Side-chain replacements in a minibinder against human 4-hydroxyphenylpyruvate dioxygenase-like protein

A site built largely from β-strands poses two chemical problems at once. Exposed backbone groups need hydrogen-bond partners, while the side chains around them, a mixture of hydrophobic and charged groups, need a complementary surface. The VOC domain of human 4-hydroxyphenylpyruvate dioxygenase-like protein presented such a site to a 67-residue minibinder.

Target sequence: RVDHLTLACTPGSSPTLLRWFHDCLGFCHLPLSPGEDPELGLEMTAGFGLGGLRLTALQAQPGSIVPTLVLAESLPGATTRQDQVEQFLARHKGPGLQHVGLYTPNIVEATEGVATAGGQFLAPPGAYYQQPGKERQIRAAGHEPHLLARQGILLDGDKGKFLLQVFTK

Starting binder sequence: MTLEQARATRAPFEEHDGDDGGDANATAEDRKERLVESLKNYYAFLAELADDDDDDPDLFQIHEREV

Here is the predicted structure of the unmutated complex.
Amino acid sequence: RVDHLTLACTPGSSPTLLRWFHDCLGFCHLPLSPGEDPELGLEMTAGFGLGGLRLTALQAQPGSIVPTLVLAESLPGATTRQDQVEQFLARHKGPGLQHVGLYTPNIVEATEGVATAGGQFLAPPGAYYQQPGKERQIRAAGHEPHLLARQGILLDGDKGKFLLQVFTK
Amino acid sequence: MTLEQARATRAPFEEHDGDDGGDANATAEDRKERLVESLKNYYAFLAELADDDDDDPDLFQIHEREV
């Protein structure tokens, strides 16, 4: 099912967009962290010496078929190479739908179904599955490392909180 | 309306018990945590791909949370 839609937007625009969605379409702010300030959202640092991203989530009214919306904007200081929202804005020549998050109860089966239908997946960087402890982590989740690697499925987290992901090409 | 006014006057979210399809036992808090983790991992993955000009990320992220 569609879990969320992520809209890339220009720096500083999230508060204005939140107000617009609220006033015009009846969306409400969905705090992603306790006590979140709607003007700041959830701020994520991209890494050492880099800026980051601001994420602001919105939820439609009860009974709506509209999935959760996520507004993503760059924080000051990000570099173009590592600023994925700024890169999207440049390629797209403005704001737009950056990605659709899809939830599945079984990613291995879903990935097989998509591949059978002719879909393709991005491979993680070659060193991803060779990180220290990664194969142990994958086996702890009950999966086989070479199988996940063949499908392009990433696994993160620990016992009781594993997250598996794949990205289409 | 300002964002401070929106925060002060926001309607309560209605939360569903985890009764949607393949998410049957998830709480609203678990779904929020999954959303945050999926977004963190999406952007971390894109940042690692920035060194490979031949691969463009596509529109879809597919995810599962195992408990």
């Amino acid at each position: 099912r569609v879990d969320h839609l992520t809209l890339a937007c220009t720096p500083g625009s999230s508060p204005t967009l939140l107000r617009w969605f609220h006033d015009c379409l009846g969306f409400c702010h969905l705090p992603l962290s306790p006590g979140e300030d709607p003007e700041l959202g959830l701020e994520m640092t991209a890494g050492f010496g880099l800026g980051g991203l601001r994420l602001t989530a919105l939820q439609a009214q009860p009974g709506s078929i509209v999935p959760t919306l996520v507004l993503a904007e760059s924080l000051p200081g990000a570099t173009t190479r590592q600023d994925q929202v700024e890169q999207f804005l440049a390629r797209h020549k403005g704001p737009g739908l950056q990605h659709v998050g899809l939830y599945t109860p079984n990613i291995v089966e879903a990935t097989e179904g998509v591949a059978t239908a002719g879909g393709q997946f991005l491979a993680p960087p070659g060193a991803y599955y060779q990180q220290p402890g990664k194969e142990r982590q994958i086996r702890a989740a009950g999966h086989e490392p070479h199988l996940l690697a063949r499908q392009g499925i990433l696994l993160d987290g620990d016992k009781g909180k594993f997250l598996l992901q794949v990205f289409t090409k | 309306m300002t964002l401070e006014q929106a925060r002060a006057t926001r309607a309560p979210f209605e939360e569903h018990d985890g009764d949607d399809g393949g998410d049957a036992n998830a709480t609203a808090e678990d779904r929020k945590e999954r959303l945050v983790e999926s977004l963190k991992n999406y952007y971390a993955f894109l940042a690692e791909l920035a060194d490979d000009d031949d691969d463009d990320p596509d529109l879809f992220q597919i995810h599962e949370r195992e408990v």

All structures and effects on binding were computed, not measured, and reflect a structure prediction model's assessment of the interface. Each variant was made from, and compared with, the best design up to that point, called the template.

1. With E14L, the binder was predicted to grip the target about as tightly as the template did. Binder Glu14 lay in a loop without a consistent partner, and leucine only grazed target Arg1. Although the binder shifted and its N-terminal region found new contacts, the leucine apparently had little surface to bury. The starting design remained the template.

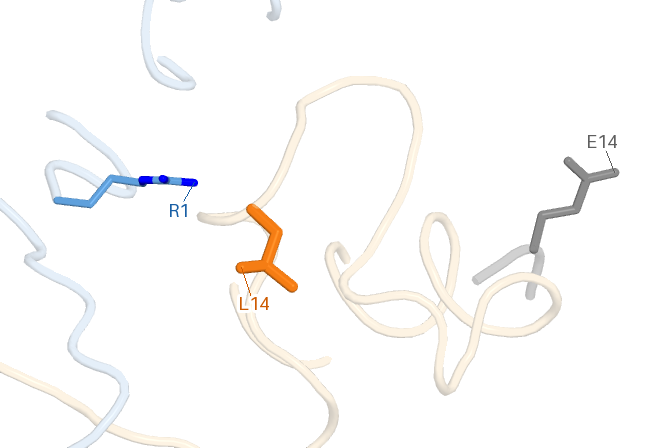
E14L near target Arg1, with the old binder overlaid on the new pose, the old side chain gray, the new one orange and the target residue blue. These views use one predicted model apiece and draw its polar contacts as dashes; the text goes by what most predictions agree on, which may be fewer bonds.

2. With E14A, F45V, Q61S and E66I together, the modelled interaction was preserved, and the template was unchanged. In the binder's second helix, Phe45 had lain against target Leu122, Pro124, Leu154 and Phe167, whereas valine reached only Phe167. In the binder's strand, Ser61 kept the backbone pairing but lost a hydrogen bond to target Gln165, and Ile66 traded one to target His143 for packing against Phe162. Binder position 14 still lacked a partner. Gains and losses may have cancelled.

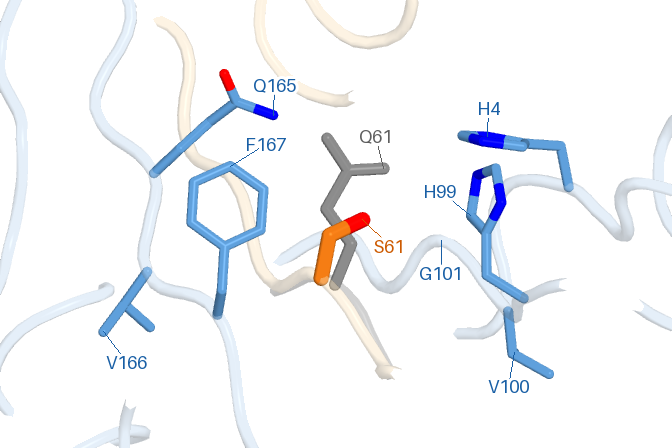
Q61S among target residues including His99, Val100, Gln165 and Phe167.

3. According to the model, Y42H, F45I, A50T and E66W together probably left affinity unaltered. In a shifted pose, binder His42 hydrogen-bonded to target Gln98 and His99, and binder Thr50 met target Leu122, but isoleucine at position 45 retained little of the phenylalanine's packing. Binder Trp66 rested on target Ala141 and kept the backbone bond to Phe162. The new contacts may have offset the lost aromatic packing, and none of the replacements was kept.

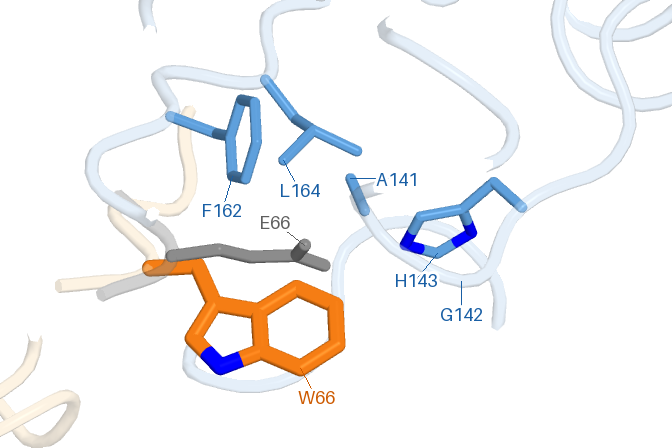
E66W beside target Ala141, His143, Phe162 and Leu164.

4. The model suggested that D23W likely diminished binding, though with some doubt. Binder Asp23, in a loop, had formed a salt bridge with target Arg1 and touched Tyr103. The variant could not be placed reliably, so its contacts were unknown. Loss of the charge pair and the bulk of the indole were both plausible causes. Aspartate was retained.

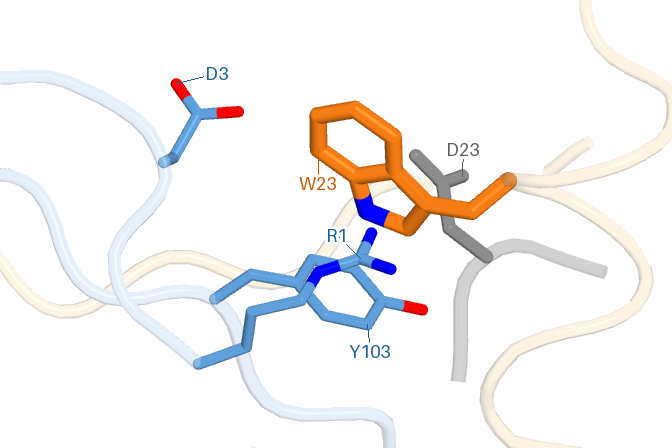
D23W with target Arg1, Asp3 and Tyr103.

5. D58S improved predicted binding over the template. In the loop preceding the binder's strand, Asp58 had rested against target Thr168 and Lys169. Serine hydrogen-bonded to both the side chain and the backbone of target Thr168 and touched Phe167. A small hydroxyl group, able to donate as well as accept a hydrogen bond, appeared to suit this spot better than a carboxylate. This variant became the template.

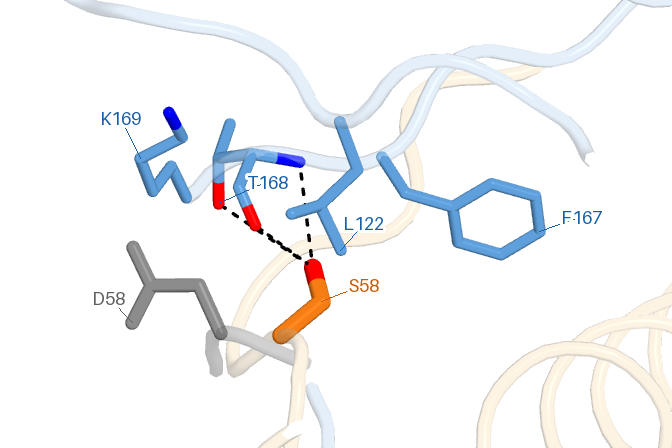
D58S beside target Phe167, Thr168 and Lys169.

6. With L46V, the binder was expected to hold the target more loosely. Leu46, in the binder's second helix, had contacted target Gln84, whereas valine met Phe167. The binder moved, and its Arg34 lost a salt bridge to target Asp3. Valine is β-branched and less favorable in helices, which may have disturbed the seating of this one. The replacement was discarded.

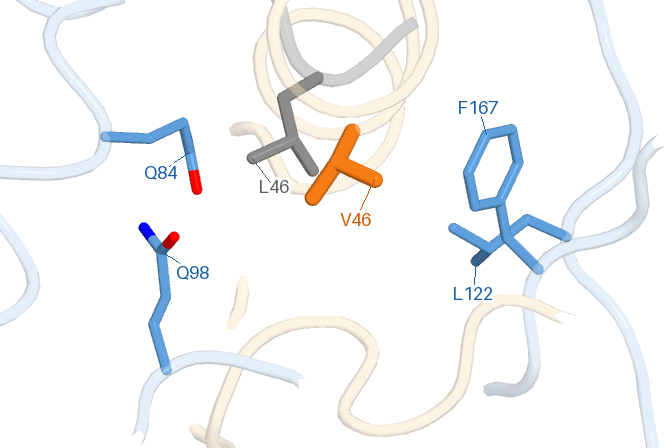
L46V with target Gln84, Gln98, Leu122 and Phe167.

7. Once Q61S was made on its own, the computed interaction was strengthened. Serine preserved the strand's backbone bonds to target Val100 and Leu102 and exchanged a hydrogen bond to Gln165 for one to His99. Binder Ser38 and Asn41 now bonded to target Gln165, suggesting that the shorter side chain made room for the helix. The same replacement had brought no net gain in variant 2, where both its companions and the template differed. This time it was carried forward.

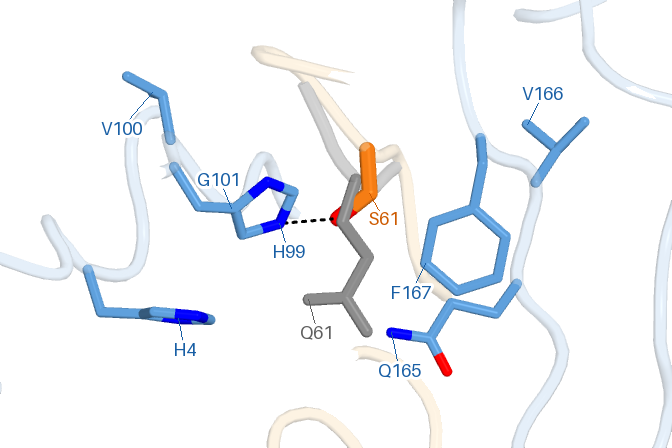
Q61S with target His4, His99, Val100, Gln165 and Phe167.

8. According to the model, K32R, L46N, D56E and E66I together raised affinity slightly. In the binder's second helix, Arg32 lay against target Leu32, where lysine had only brushed Pro31, while binder Asn46 kept little contact with target Gln84. In the binder's loop, Glu56 maintained the salt bridge to target Arg91 but lost contact with Phe88. Binder Ile66 gave up target His143 and lay against the hydrophobic Phe162 and Leu164. No single replacement could be credited, and all four entered the template.

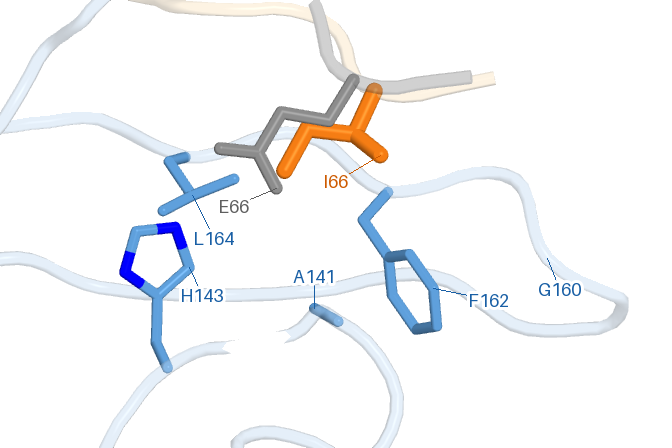
E66I beside target His143, Phe162 and Leu164.

9. The model indicated that A6Y likely had no effect on binding. Ala6, in the binder's first helix, had touched target Pro38. Tyrosine lay on a different patch, hydrogen-bonding to target Asn106 and contacting Val108 and Glu109. Relocation without benefit suggested that this helix had no strongly preferred site. Alanine stayed.

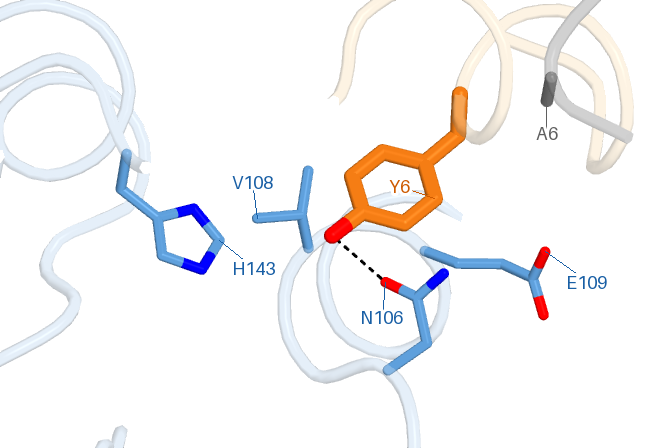
A6Y near target Asn106, Val108 and Glu109, with the old binder overlaid on the new pose.

10. With P12I, S38H, K40F and H63L, predicted binding deteriorated sharply, and the set was rejected. In the template, binder Pro12 had touched target Pro62, binder Ser38 had bonded to target Gln165, and binder Lys40 had lain on target Met44. His63, in the binder's strand, had contacted target Asp3, Tyr103, Leu163 and Gln165, and its side chain had hydrogen-bonded to the Leu102 backbone. Leucine cannot make that bond, but with four replacements and no dependable structure, the cause remained open.

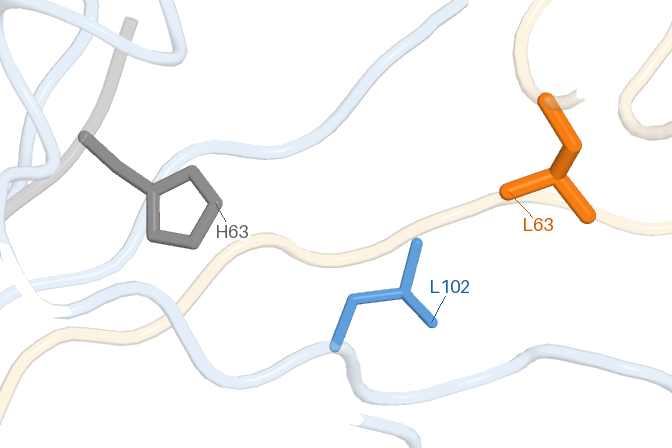
H63L near target Leu102, with the old binder overlaid on the new pose.

11. R32L was predicted to loosen the binder's grip. The new leucine in the second helix kept arginine's contact with target Leu32 and added target Leu30, while the binder's N-terminal contacts rearranged. The local packing did not explain the decline. Since both lysine and arginine had served here, a long, positively charged side chain may have been preferable. Arginine was kept.

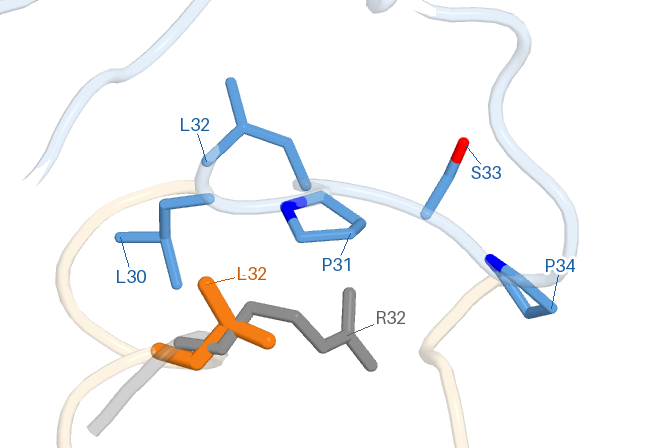
R32L beside the target segment from Leu30 to Pro34.

12. Once F13H, A44I, D55K and S58G were made, the modelled interaction was undermined. Binder His13 lost the loop's contacts with target Leu30 and Gln59, while Ile44 in the binder's helix gained target Phe48. Charge reversal at binder position 55 removed a salt bridge to target Arg91 and put lysine near the like-charged Lys169. Binder Gly58 bonded to target Thr168 through its backbone but had no hydroxyl to offer. Several of these losses could have contributed, and the template stood.

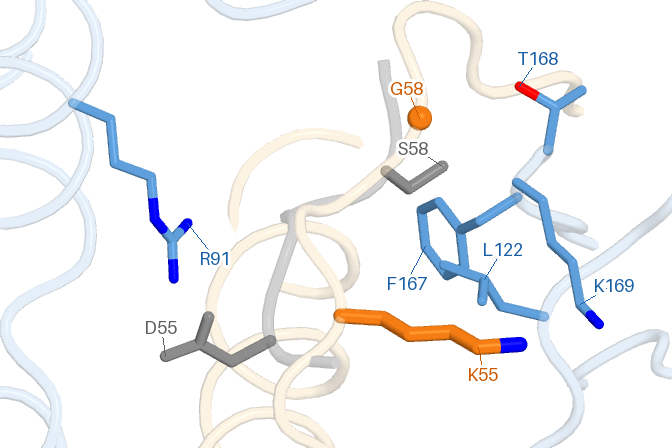
S58G and D55K with target Arg91, Phe167, Thr168 and Lys169.

13. According to the model, T9I, H16N, R34F and L59Q together probably did not alter affinity. Arg34, in the binder's second helix, had paired with target Asp3 but also lain near the positive Arg1. Phenylalanine exchanged this mixed electrostatic setting for packing against target Phe162 and Leu163. Binder Gln59 kept the backbone bond to target Val100, binder Ile9 met target Ala117, and binder Asn16 had no regular partner. None was adopted.

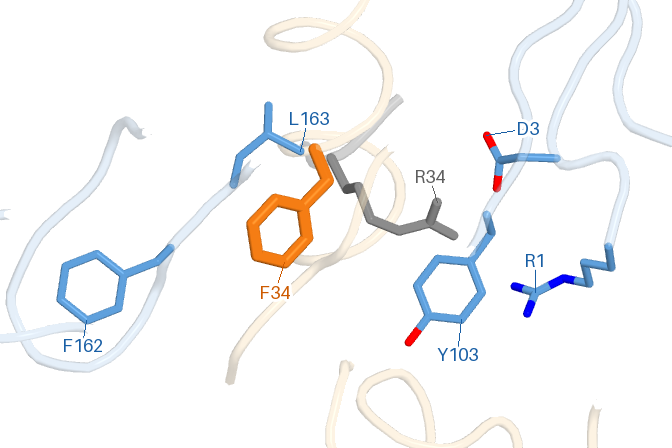
R34F with target Arg1, Asp3, Tyr103, Phe162 and Leu163.

14. The model suggested that R34H likely had no effect on binding. Histidine touched target Leu163, giving up both the attraction to Asp3 and the repulsion from Arg1. Taken with variant 13, this implied that a salt bridge made beside a like charge was worth little overall. The template kept arginine.

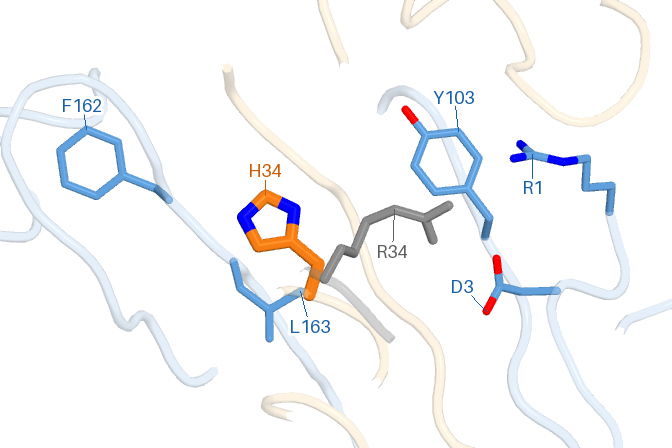
R34H with target Arg1, Asp3, Tyr103, Phe162 and Leu163.

15. With Y43I, predicted binding held steady. Tyr43, in the binder's second helix, had contacted target Leu53 and Gln84 and hydrogen-bonded to Gln98. Isoleucine lost target Gln98 but added Met44 and Leu55, so hydrophobic packing may have compensated for the polar bond. Tyrosine remained in the template.

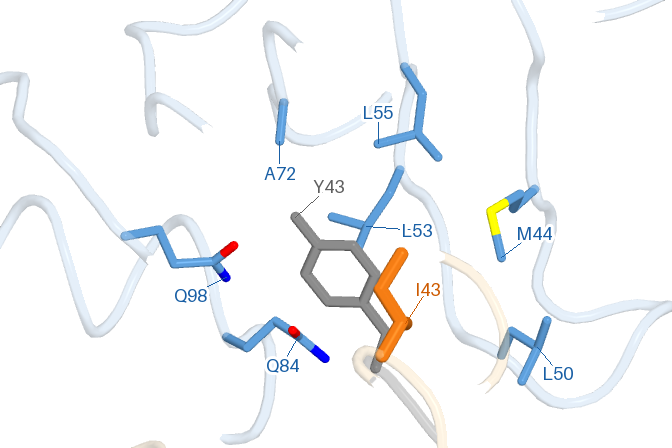
Y43I among target Met44, Leu53, Leu55, Gln84 and Gln98.

16. With I62Y, the binder was expected to grip more loosely than the template. Ile62, in the binder's strand, had fitted against target Leu102, Thr104 and Val166. Tyrosine kept these contacts and also reached target Ile107, Val114 and Thr168. More contact need not mean a better fit: the ring may have crowded this largely hydrophobic pocket or buried its hydroxyl without a partner. Isoleucine was retained.

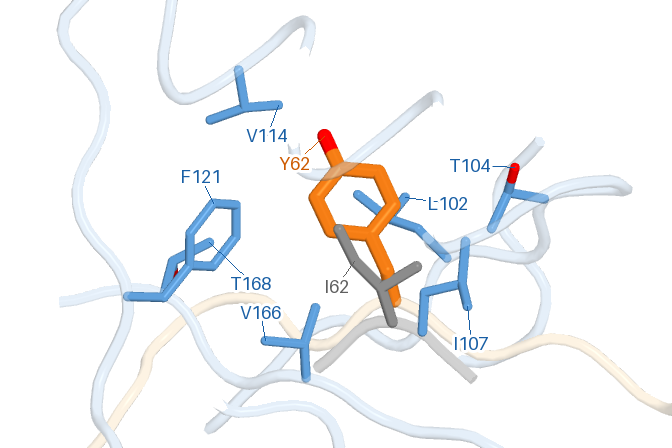
I62Y among target Leu102, Thr104, Ile107, Val114, Val166 and Thr168.

17. Once A44E was made, the computed interaction was preserved. Ala44, in the binder's second helix, had scarcely reached target Leu50. Glutamate lay against that residue but gained no salt bridge, which may explain why its extra length achieved little. It was not carried forward.

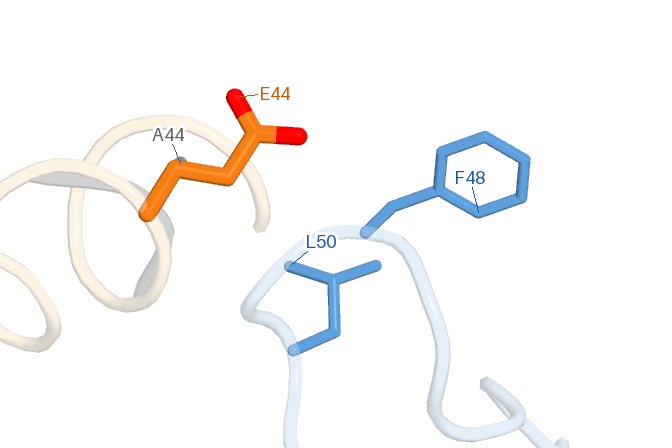
A44E beside target Phe48 and Leu50.

The best design overall was variant 8, carrying K32R, L46N, D56E, D58S, Q61S and E66I. Its predicted binding was far better than that of the starting design, although its interface was modelled with only moderate confidence.

Final binder sequence: MTLEQARATRAPFEEHDGDDGGDANATAEDRRERLVESLKNYYAFNAELADDDDDEPSLFSIHERIV

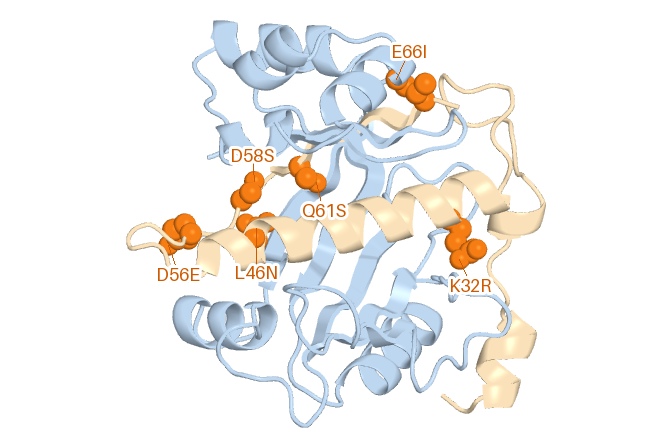
The final complex, with the target pale blue, the binder pale orange and the side chains that differ from the start shown as orange spheres.

The predictions favored a binder whose residues 59 to 66 paired through their backbone with two target segments, Val100 to Thr104 and Phe162 to Thr168. The clearest gains came from serines at binder positions 58 and 61, small hydrogen-bonding side chains near target Phe167. Position 62 preferred isoleucine to the larger tyrosine. Binder His63 was extensively engaged and appeared worth keeping, though it was never replaced alone.

The binder's second helix supplied much of the remaining interface through the nonpolar and aromatic side chains of Leu35, Val36, Leu39, Tyr42, Tyr43 and Phe45. The predictions also favored arginine over leucine at binder position 32 and, less certainly, acidic residues at positions 23 and 55, facing target Arg1 and Arg91 respectively. Binder positions 6, 14, 34, 43 and 44 tolerated the replacements tried. The model disfavored valine at 46, leucine at 32, tyrosine at 62 and probably tryptophan at 23, as well as the combined replacements of variant 12 and, most strongly, variant 10.